Substitutions in a nanobody against an ArsR-type helix-turn-helix protein

The target is an HTH arsR-type domain-containing protein from Pseudomonadota. The site addressed by the binder, a 123-residue nanobody, consists of helical surface and adjoining loop residues. All structures and binding outcomes described here are computational predictions, and none comes from an experiment.

Target sequence: MNTSDALLILSALGHPTRLDAFRLLIRHEPDGLSTGELVDASGLTQSTFSTHLAVMVKAGLVLSEKRGRQQIQRANLDALRGLMIYLAKDCCQGRAELCEPLLAELTCC

Starting binder sequence: DVQLVESGGGLVQPGGSLRLSCAASGFTFAISAMGWFRQAPGKEREFIGAIAAIEGKTFYAISEKGRFTISRDNSKNTLYLQMNSLRPEDTAVYYCAKVKISGSPDNVTVDYWGQGTLVTVSS

A model of the two together, with the target as the first chain:
Amino acid sequence: MNTSDALLILSALGHPTRLDAFRLLIRHEPDGLSTGELVDASGLTQSTFSTHLAVMVKAGLVLSEKRGRQQIQRANLDALRGLMIYLAKDCCQGRAELCEPLLAELTCC
Amino acid sequence: DVQLVESGGGLVQPGGSLRLSCAASGFTFAISAMGWFRQAPGKEREFIGAIAAIEGKTFYAISEKGRFTISRDNSKNTLYLQMNSLRPEDTAVYYCAKVKISGSPDNVTVDYWGQGTLVTVSS
Repeated sequence: MNTSDALLILSALGHPTRLDAFRLLIRHEPDGLSTGELVDASGLTQSTFSTHLAVMVKAGLVLSEKRGRQQIQRANLDALRGLMIYLAKDCCQGRAELCEPLLAELTCC
Repeated sequence: DVQLVESGGGLVQPGGSLRLSCAASGFTFAISAMGWFRQAPGKEREFIGAIAAIEGKTFYAISEKGRFTISRDNSKNTLYLQMNSLRPEDTAVYYCAKVKISGSPDNVTVDYWGQGTLVTVSS
């Protein structure tokens, strides 16, 4: 992951609607949510929410797939992992004890 | 089997405060928009406001802005209505509802109604 990719992801998450939508999608992995379910959850018009969704897809945060007549949206956990590694790679600077509090707070899955 | 059960109604003096709760079951609360309505004696049901699942974004009827606050707790599948500076004209049955919102408080439709809880504001 380069700086440009990281900035694109951070910019996409830098909006309350997109941040909370992304977190909702994480909570619904691996099934995802339909576009209609996301629009309903947002309380926005379909056109307004679709603009936000397009930003997230372009940034690589959201994976779109067609299942029958529905578009299913899923969080791209690989993109999230890549960003977290990019941000944290210099955190410890070879001193694992500096990172242990962060790792202790992460109870993934 | 959608169920919406309101609680916290009762008698309160003018100027007082009250918090209503609505316990939800039978649907995925965490992705649902929710709303509050009320019905005063002899009147039609009146929209108070709604809250989206994403951001907890709120949409209030213009007449209710400022005194009433809608909130939700997705971990408890519970919707709340905080009512402050209550007046005798706030006396009504208050209803929780599962709703759809489309960008505006004027574009709210009701999927399911709760049973209602009575609020009486009187000296």

Residues are numbered sequentially along each chain, not by an antibody scheme. In the starting model, the binder's CDR1 lies against target Leu24, His28, Leu33 and Glu37. CDR2 reaches from target Pro16 and Asp20 across to Ala41 and Ser42, and CDR3 meets target Asp40 and Gly43.

Step 1. CDR2 receives tryptophan in place of Ala53 and leucine in place of Ile54. Both original residues make backbone hydrogen bonds with target Ala41, and Ile54 also rests against target Asp20, Ala21, Leu24 and Ser42. The predicted interaction loses much strength against the running best, here the starting design. The variant cannot be placed reliably on the target. Tryptophan may be too large for so close a backbone pairing, but the two effects are not separated.

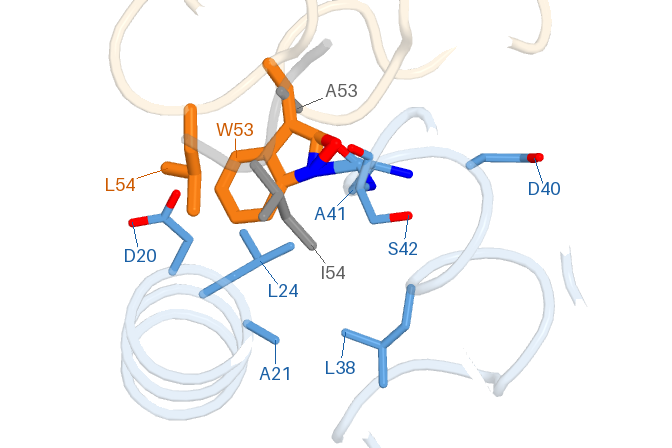
Leucine in place of Ile54 and tryptophan in place of Ala53 near target Asp20, Leu24 and Ala41, with old side chains gray, new ones orange and target residues blue. Only one of the repeated predictions is pictured each time, with dashes for its possible hydrogen bonds; a bond that most other predictions lack is treated as absent in the text.

Step 2. The substitutions are asparagine in place of Thr28 in CDR1 and alanine in place of Glu55 in CDR2. Thr28 grazes target His28, while Glu55 touches target Pro16 and hydrogen-bonds to Thr17 and Asp20. Swapped into the running best, the pair is predicted to boost binding, and both are carried forward. Asn28 hydrogen-bonds to target His28. Ala55 gives up target Thr17 but keeps the Pro16 contact and the backbone bond to Asp20. The gain may reflect the new hydrogen bond or the removal of a negative charge near target Asp20.

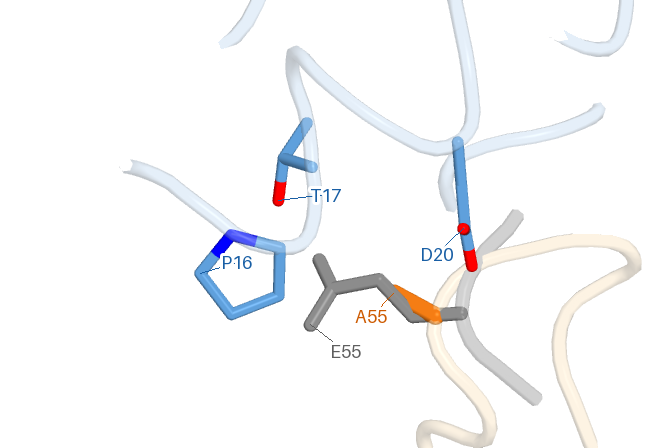
Alanine in place of Glu55, with target Pro16, Thr17 and Asp20.

Step 3. CDR2 takes isoleucine in place of Ala53, which pairs with target Ala41, and tryptophan in place of Ala55, which meets target Pro16 and Asp20. The binder bearing both is expected to engage the target far less tightly than the running best does. No dependable binding arrangement emerges, possibly because one or both positions lack room for a bulky side chain.

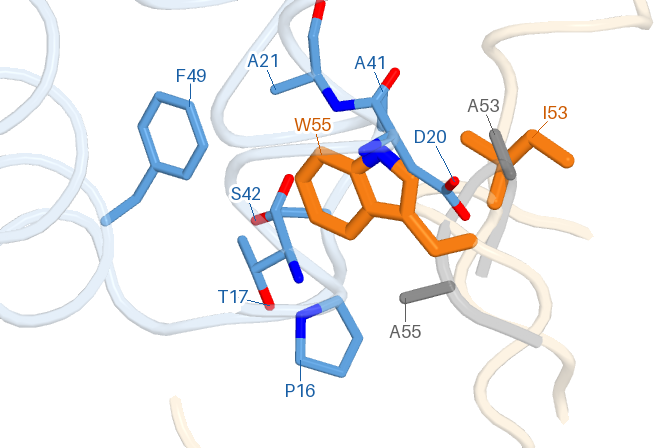
Tryptophan in place of Ala55 and isoleucine in place of Ala53, laid onto the earlier design's pose beside target Pro16, Asp20 and Ala41.

Step 4. CDR3 receives threonine in place of Ser102, which lightly brushes target Gly43, Leu44 and Thr45. The modelled interaction loses strength against the running best. Thr102 makes no lasting contact, and neighbouring Gly103 loses its backbone hydrogen bond to target Gly43. Threonine branches close to the backbone and may shift the loop out of alignment.

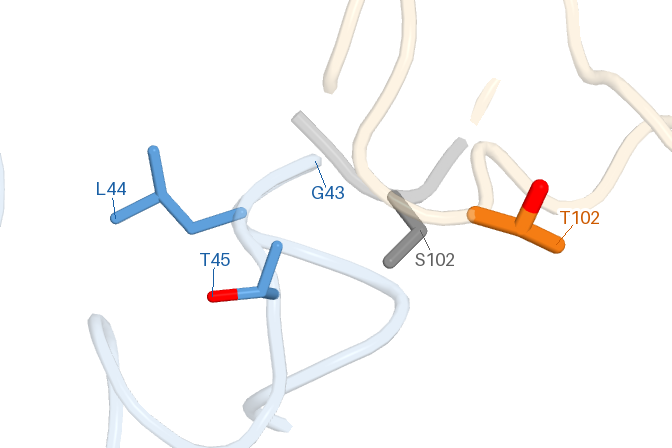
Threonine in place of Ser102, with target Gly43, Leu44 and Thr45.

Step 5. CDR1 takes aspartate in place of Ala30, which only just reaches target Leu24. Introduced into the running best, the change boosts predicted binding and is carried forward. Asp30 forms a salt bridge with target Arg27 and lies against target His28. The likely benefit is that a nearly idle position now offers a negative charge to a positive group on the helix.

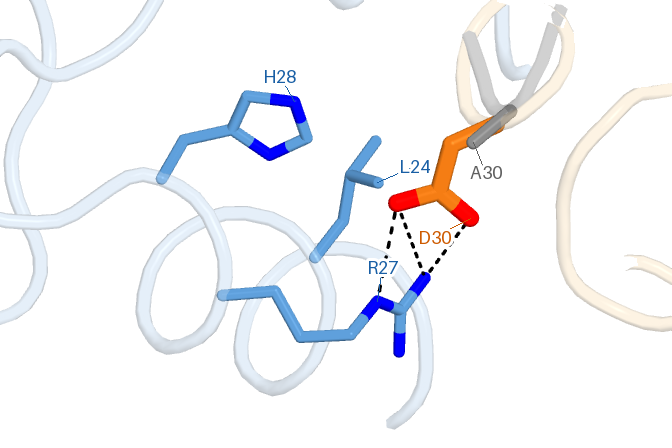
Aspartate in place of Ala30, with target Leu24, Arg27 and His28.

Step 6. The substitutions are tyrosine in place of Asp30, the partner of target Arg27 and His28, and asparagine in place of Ile101, a CDR3 residue resting on target Gly43. This binder is predicted to engage the target far less tightly than the running best does. Its placement on the target is uncertain. Losing the salt bridge, losing a nonpolar contact, or both could be responsible.

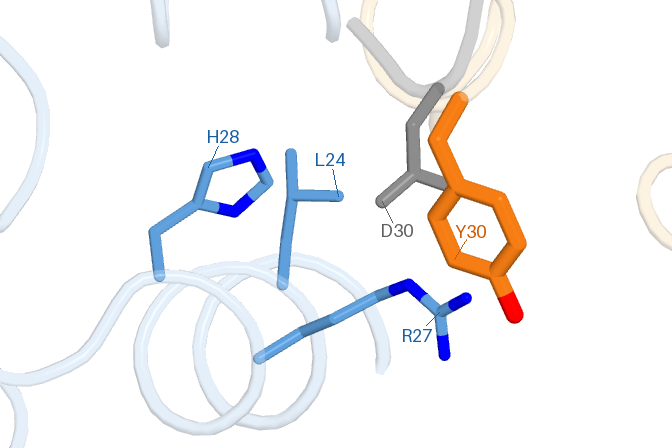
Tyrosine in place of Asp30, with target Leu24, Arg27 and His28.

Step 7. CDR3 receives valine in place of Ile101, which contacts target Gly43, and arginine in place of Ser102, which skims the same target loop. The computed interaction gains strength over the running best, and both substitutions are carried forward. Val101 preserves the Gly43 contact, while Arg102 lies against target Val39 and forms a salt bridge with target Asp40. The added charge pair is a plausible cause, although neither substitution is tested alone.

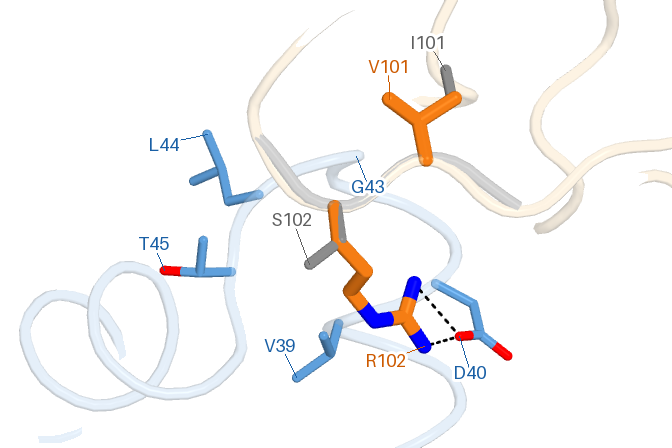
Arginine in place of Ser102 and valine in place of Ile101, with target Val39, Asp40 and Gly43.

Step 8. CDR2 takes threonine in place of Lys57, which leans on target Leu44. Swapped into the running best, the change leaves predicted binding about the same and is not retained. The shorter Thr57 has no persistent target contact, which suggests that the lysine's contact contributes little.

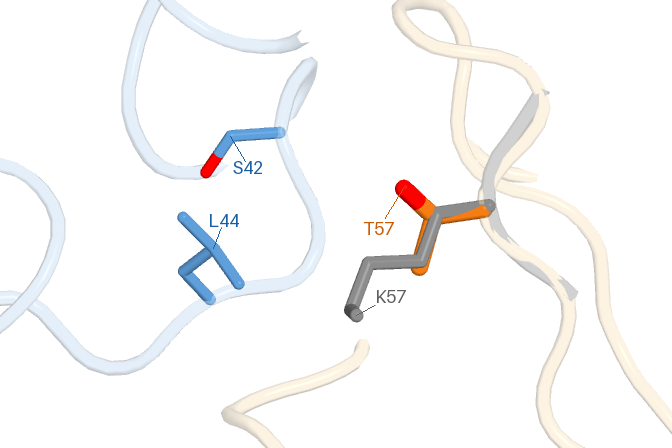
Threonine in place of Lys57, with target Ser42 and Leu44.

Step 9. CDR2 receives histidine in place of Ile54, which sits among target Asp20, Ala21, Leu24 and Ser42, and methionine in place of Ala55, beside target Pro16. The binder bearing them is expected to engage the target far less tightly than the running best does. His54 keeps the backbone bond to target Ala41 but loses Leu24, and Met55 touches target Pro16 and Asp20 without the backbone bond to the latter. Binder Asp30 and Lys57 also lose their respective contacts with target His28 and Leu44. A polar ring may suit this partly nonpolar patch poorly, or methionine may displace the loop.

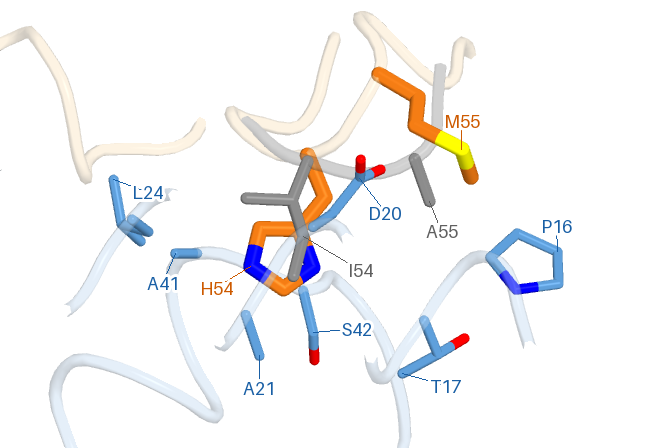
Histidine in place of Ile54 and methionine in place of Ala55, with target Pro16, Asp20, Leu24 and Ala41.

Step 10. The substitutions are glycine in place of Ala52, a CDR2 residue at the fringe of target Ala41, Ser42 and Gly43, and threonine in place of Ile54, whose contacts are as in step 9. The predicted interaction loses much strength against the running best. Gly52 only grazes target Ala41, and Thr54 keeps target Asp20 and Leu24 but loses Ala21, Ser42 and the backbone bond to Ala41. Binder Ala55 also parts from target Pro16, and binder Phe59 from target Gly43. A more flexible loop with less nonpolar bulk probably seats less well.

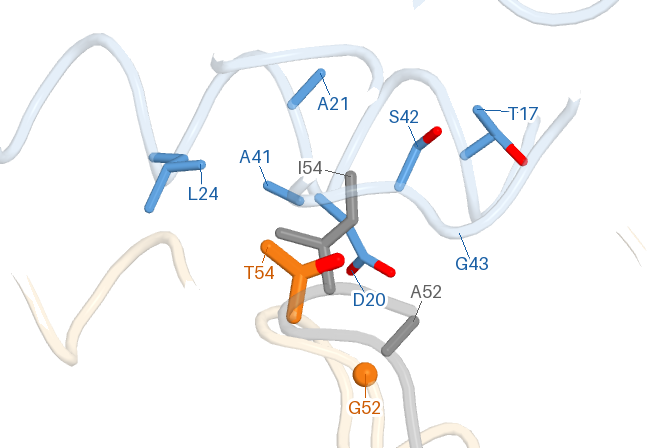
Threonine in place of Ile54 and glycine in place of Ala52, with target Asp20, Leu24, Ala41 and Ser42.

Step 11. CDR3 takes methionine in place of Gly103, whose backbone hydrogen-bonds to that of target Gly43. Placed in the running best, the change greatly impairs predicted binding. Yet the bond persists, Met103 adds contacts with target Leu44 and Thr45, and binder Ile54 reaches target Thr17. The contacts do not explain the loss; the loop may need a conformation that glycine adopts more easily.

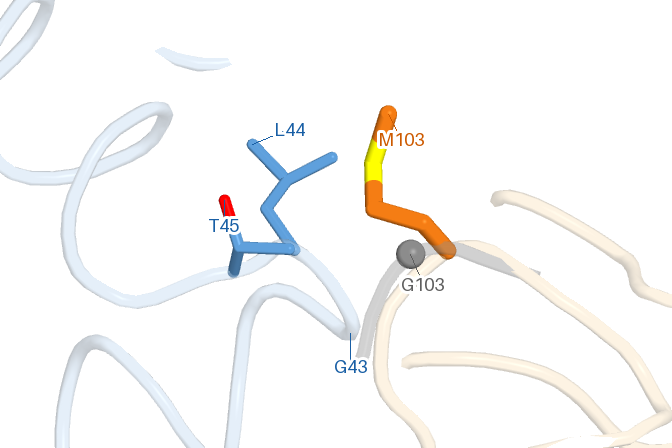
Methionine in place of Gly103, with target Gly43, Leu44 and Thr45.

Step 12. CDR1 receives threonine in place of Asn28, which hydrogen-bonds to target His28. The binder bearing this reversion is predicted to engage the target about as tightly as the running best does, and Asn28 stays. Thr28 hardly reaches the histidine, but binder Asp30 now hydrogen-bonds to it and binder Ile31 rests against it. These neighbours may compensate, or the gain in step 2 may have owed more to Ala55.

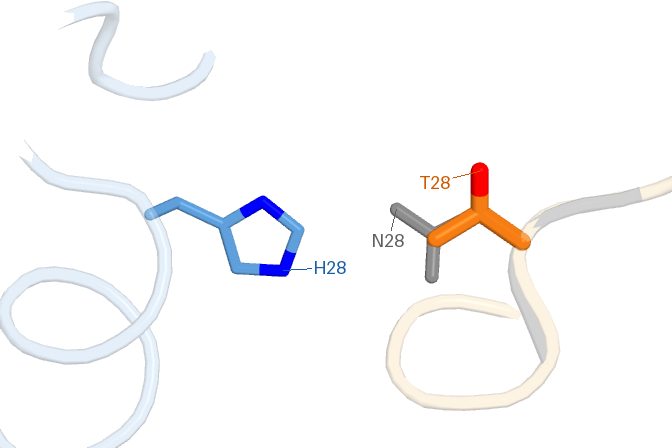
Threonine in place of binder Asn28, with target His28.

Step 13. The substitutions are threonine in place of Phe59 in CDR2 and asparagine in place of Val101 in CDR3. Both original side chains lie against target Gly43. The modelled interaction is far weaker than that of the running best. Thr59 has no stable contact and Asn101 only brushes target Asp40, Gly43 and Leu44, although binder Ile54 gains target Thr17. Glycine leaves its backbone open to close packing, so losing nonpolar cover there probably matters, though each substitution's share is unknown.

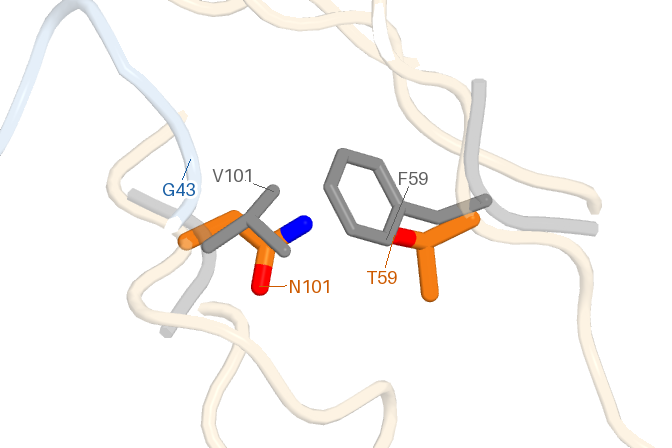
Asparagine in place of Val101 and threonine in place of Phe59, with target Gly43.

Step 14. CDR2 takes a single substitution, threonine in place of Ile54, which contacts target Asp20, Ala21, Leu24 and Ser42. Swapped into the running best, it is predicted to impair binding. Of those four partners Thr54 retains only Asp20, while keeping the backbone bond to target Ala41 and adding another hydrogen bond there. The polar bond apparently does not repay the lost packing. The decline is smaller than in step 10, suggesting that Gly52 adds to the loss in that variant.

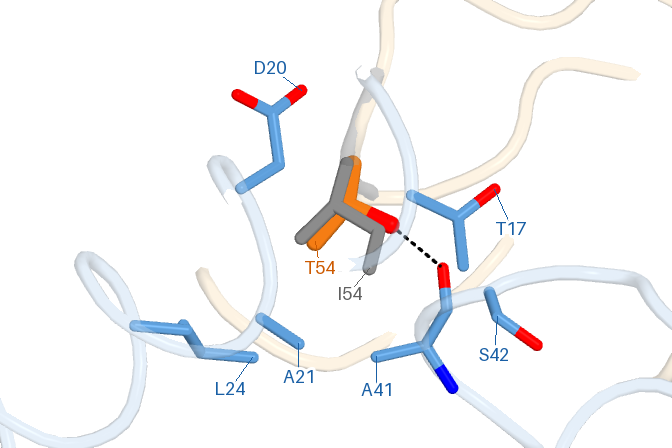
Threonine in place of Ile54, with target Asp20, Ala21, Leu24 and Ala41.

Step 15. CDR2 receives tryptophan in place of Ala52, which makes only glancing contact with target Ala41, Ser42 and Gly43. This binder is expected to engage the target far less tightly than the running best does. Trp52 presses against all three, and binder Asp30, Ile54 and Lys57 gain contacts. However, Ile54 loses target Asp20, binder Phe59 loses target Gly43, and binder Lys100 loses target Asp40. The large ring seems to make room by unsettling its neighbours.

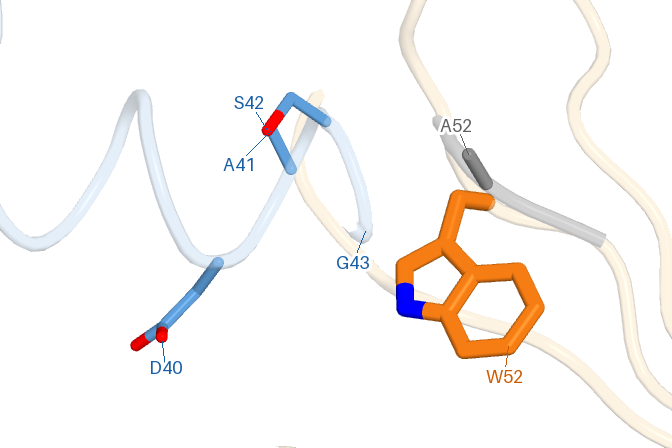
Tryptophan in place of Ala52, with target Asp40, Ala41, Ser42 and Gly43.

Step 16. The binder takes tyrosine in place of both Asp30, which meets target Arg27 and His28, and Val101, which touches target Gly43. The computed interaction loses much strength against the running best. Tyr30 lies along target Arg27 and hydrogen-bonds to it, and Tyr101 still contacts target Gly43. A neutral hydrogen bond is probably a poor exchange for the salt bridge, though added bulk at binder position 101 may also count.

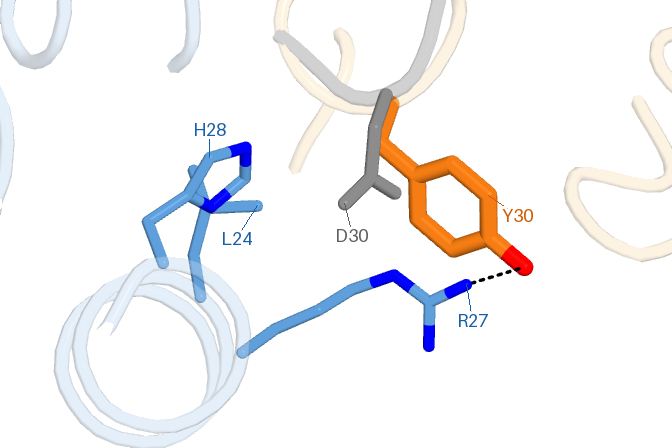
Tyrosine in place of Asp30, with target Leu24, Arg27 and His28.

The best design overall is that of step 7, which is predicted to bind far better than the start and has a confidently modelled interface. It carries Asn28, Asp30, Ala55, Val101 and Arg102.

Final binder sequence: DVQLVESGGGLVQPGGSLRLSCAASGFNFDISAMGWFRQAPGKEREFIGAIAAIAGKTFYAISEKGRFTISRDNSKNTLYLQMNSLRPEDTAVYYCAKVKVRGSPDNVTVDYWGQGTLVTVSS

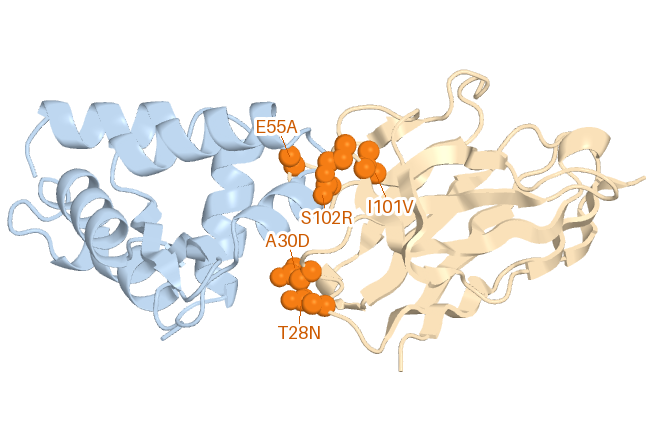
The whole final complex, with the target pale blue, the binder pale orange and the side chains that differ from the start as orange spheres.

The predictions favor a binder that matches the site's charges, with aspartate at position 30 facing target Arg27 and, on the evidence of a paired substitution, arginine at 102 facing target Asp40. They also favor nonpolar packing, with isoleucine at 54 against target Ala21 and Leu24, and phenylalanine at 59 and a compact aliphatic residue at 101 over target Gly43. Backbone hydrogen bonds to target Asp20, Ala41 and Gly43 complete the interface, and the loops that make them appear to prefer alanine at binder positions 52, 53 and 55 and glycine at 103. Binder positions 28 and 57 each tolerate threonine. The predictions argue against bulk at the small positions, polar replacements for the nonpolar contacts and threonine at 102, and a larger side chain can fare worse even when it adds contacts.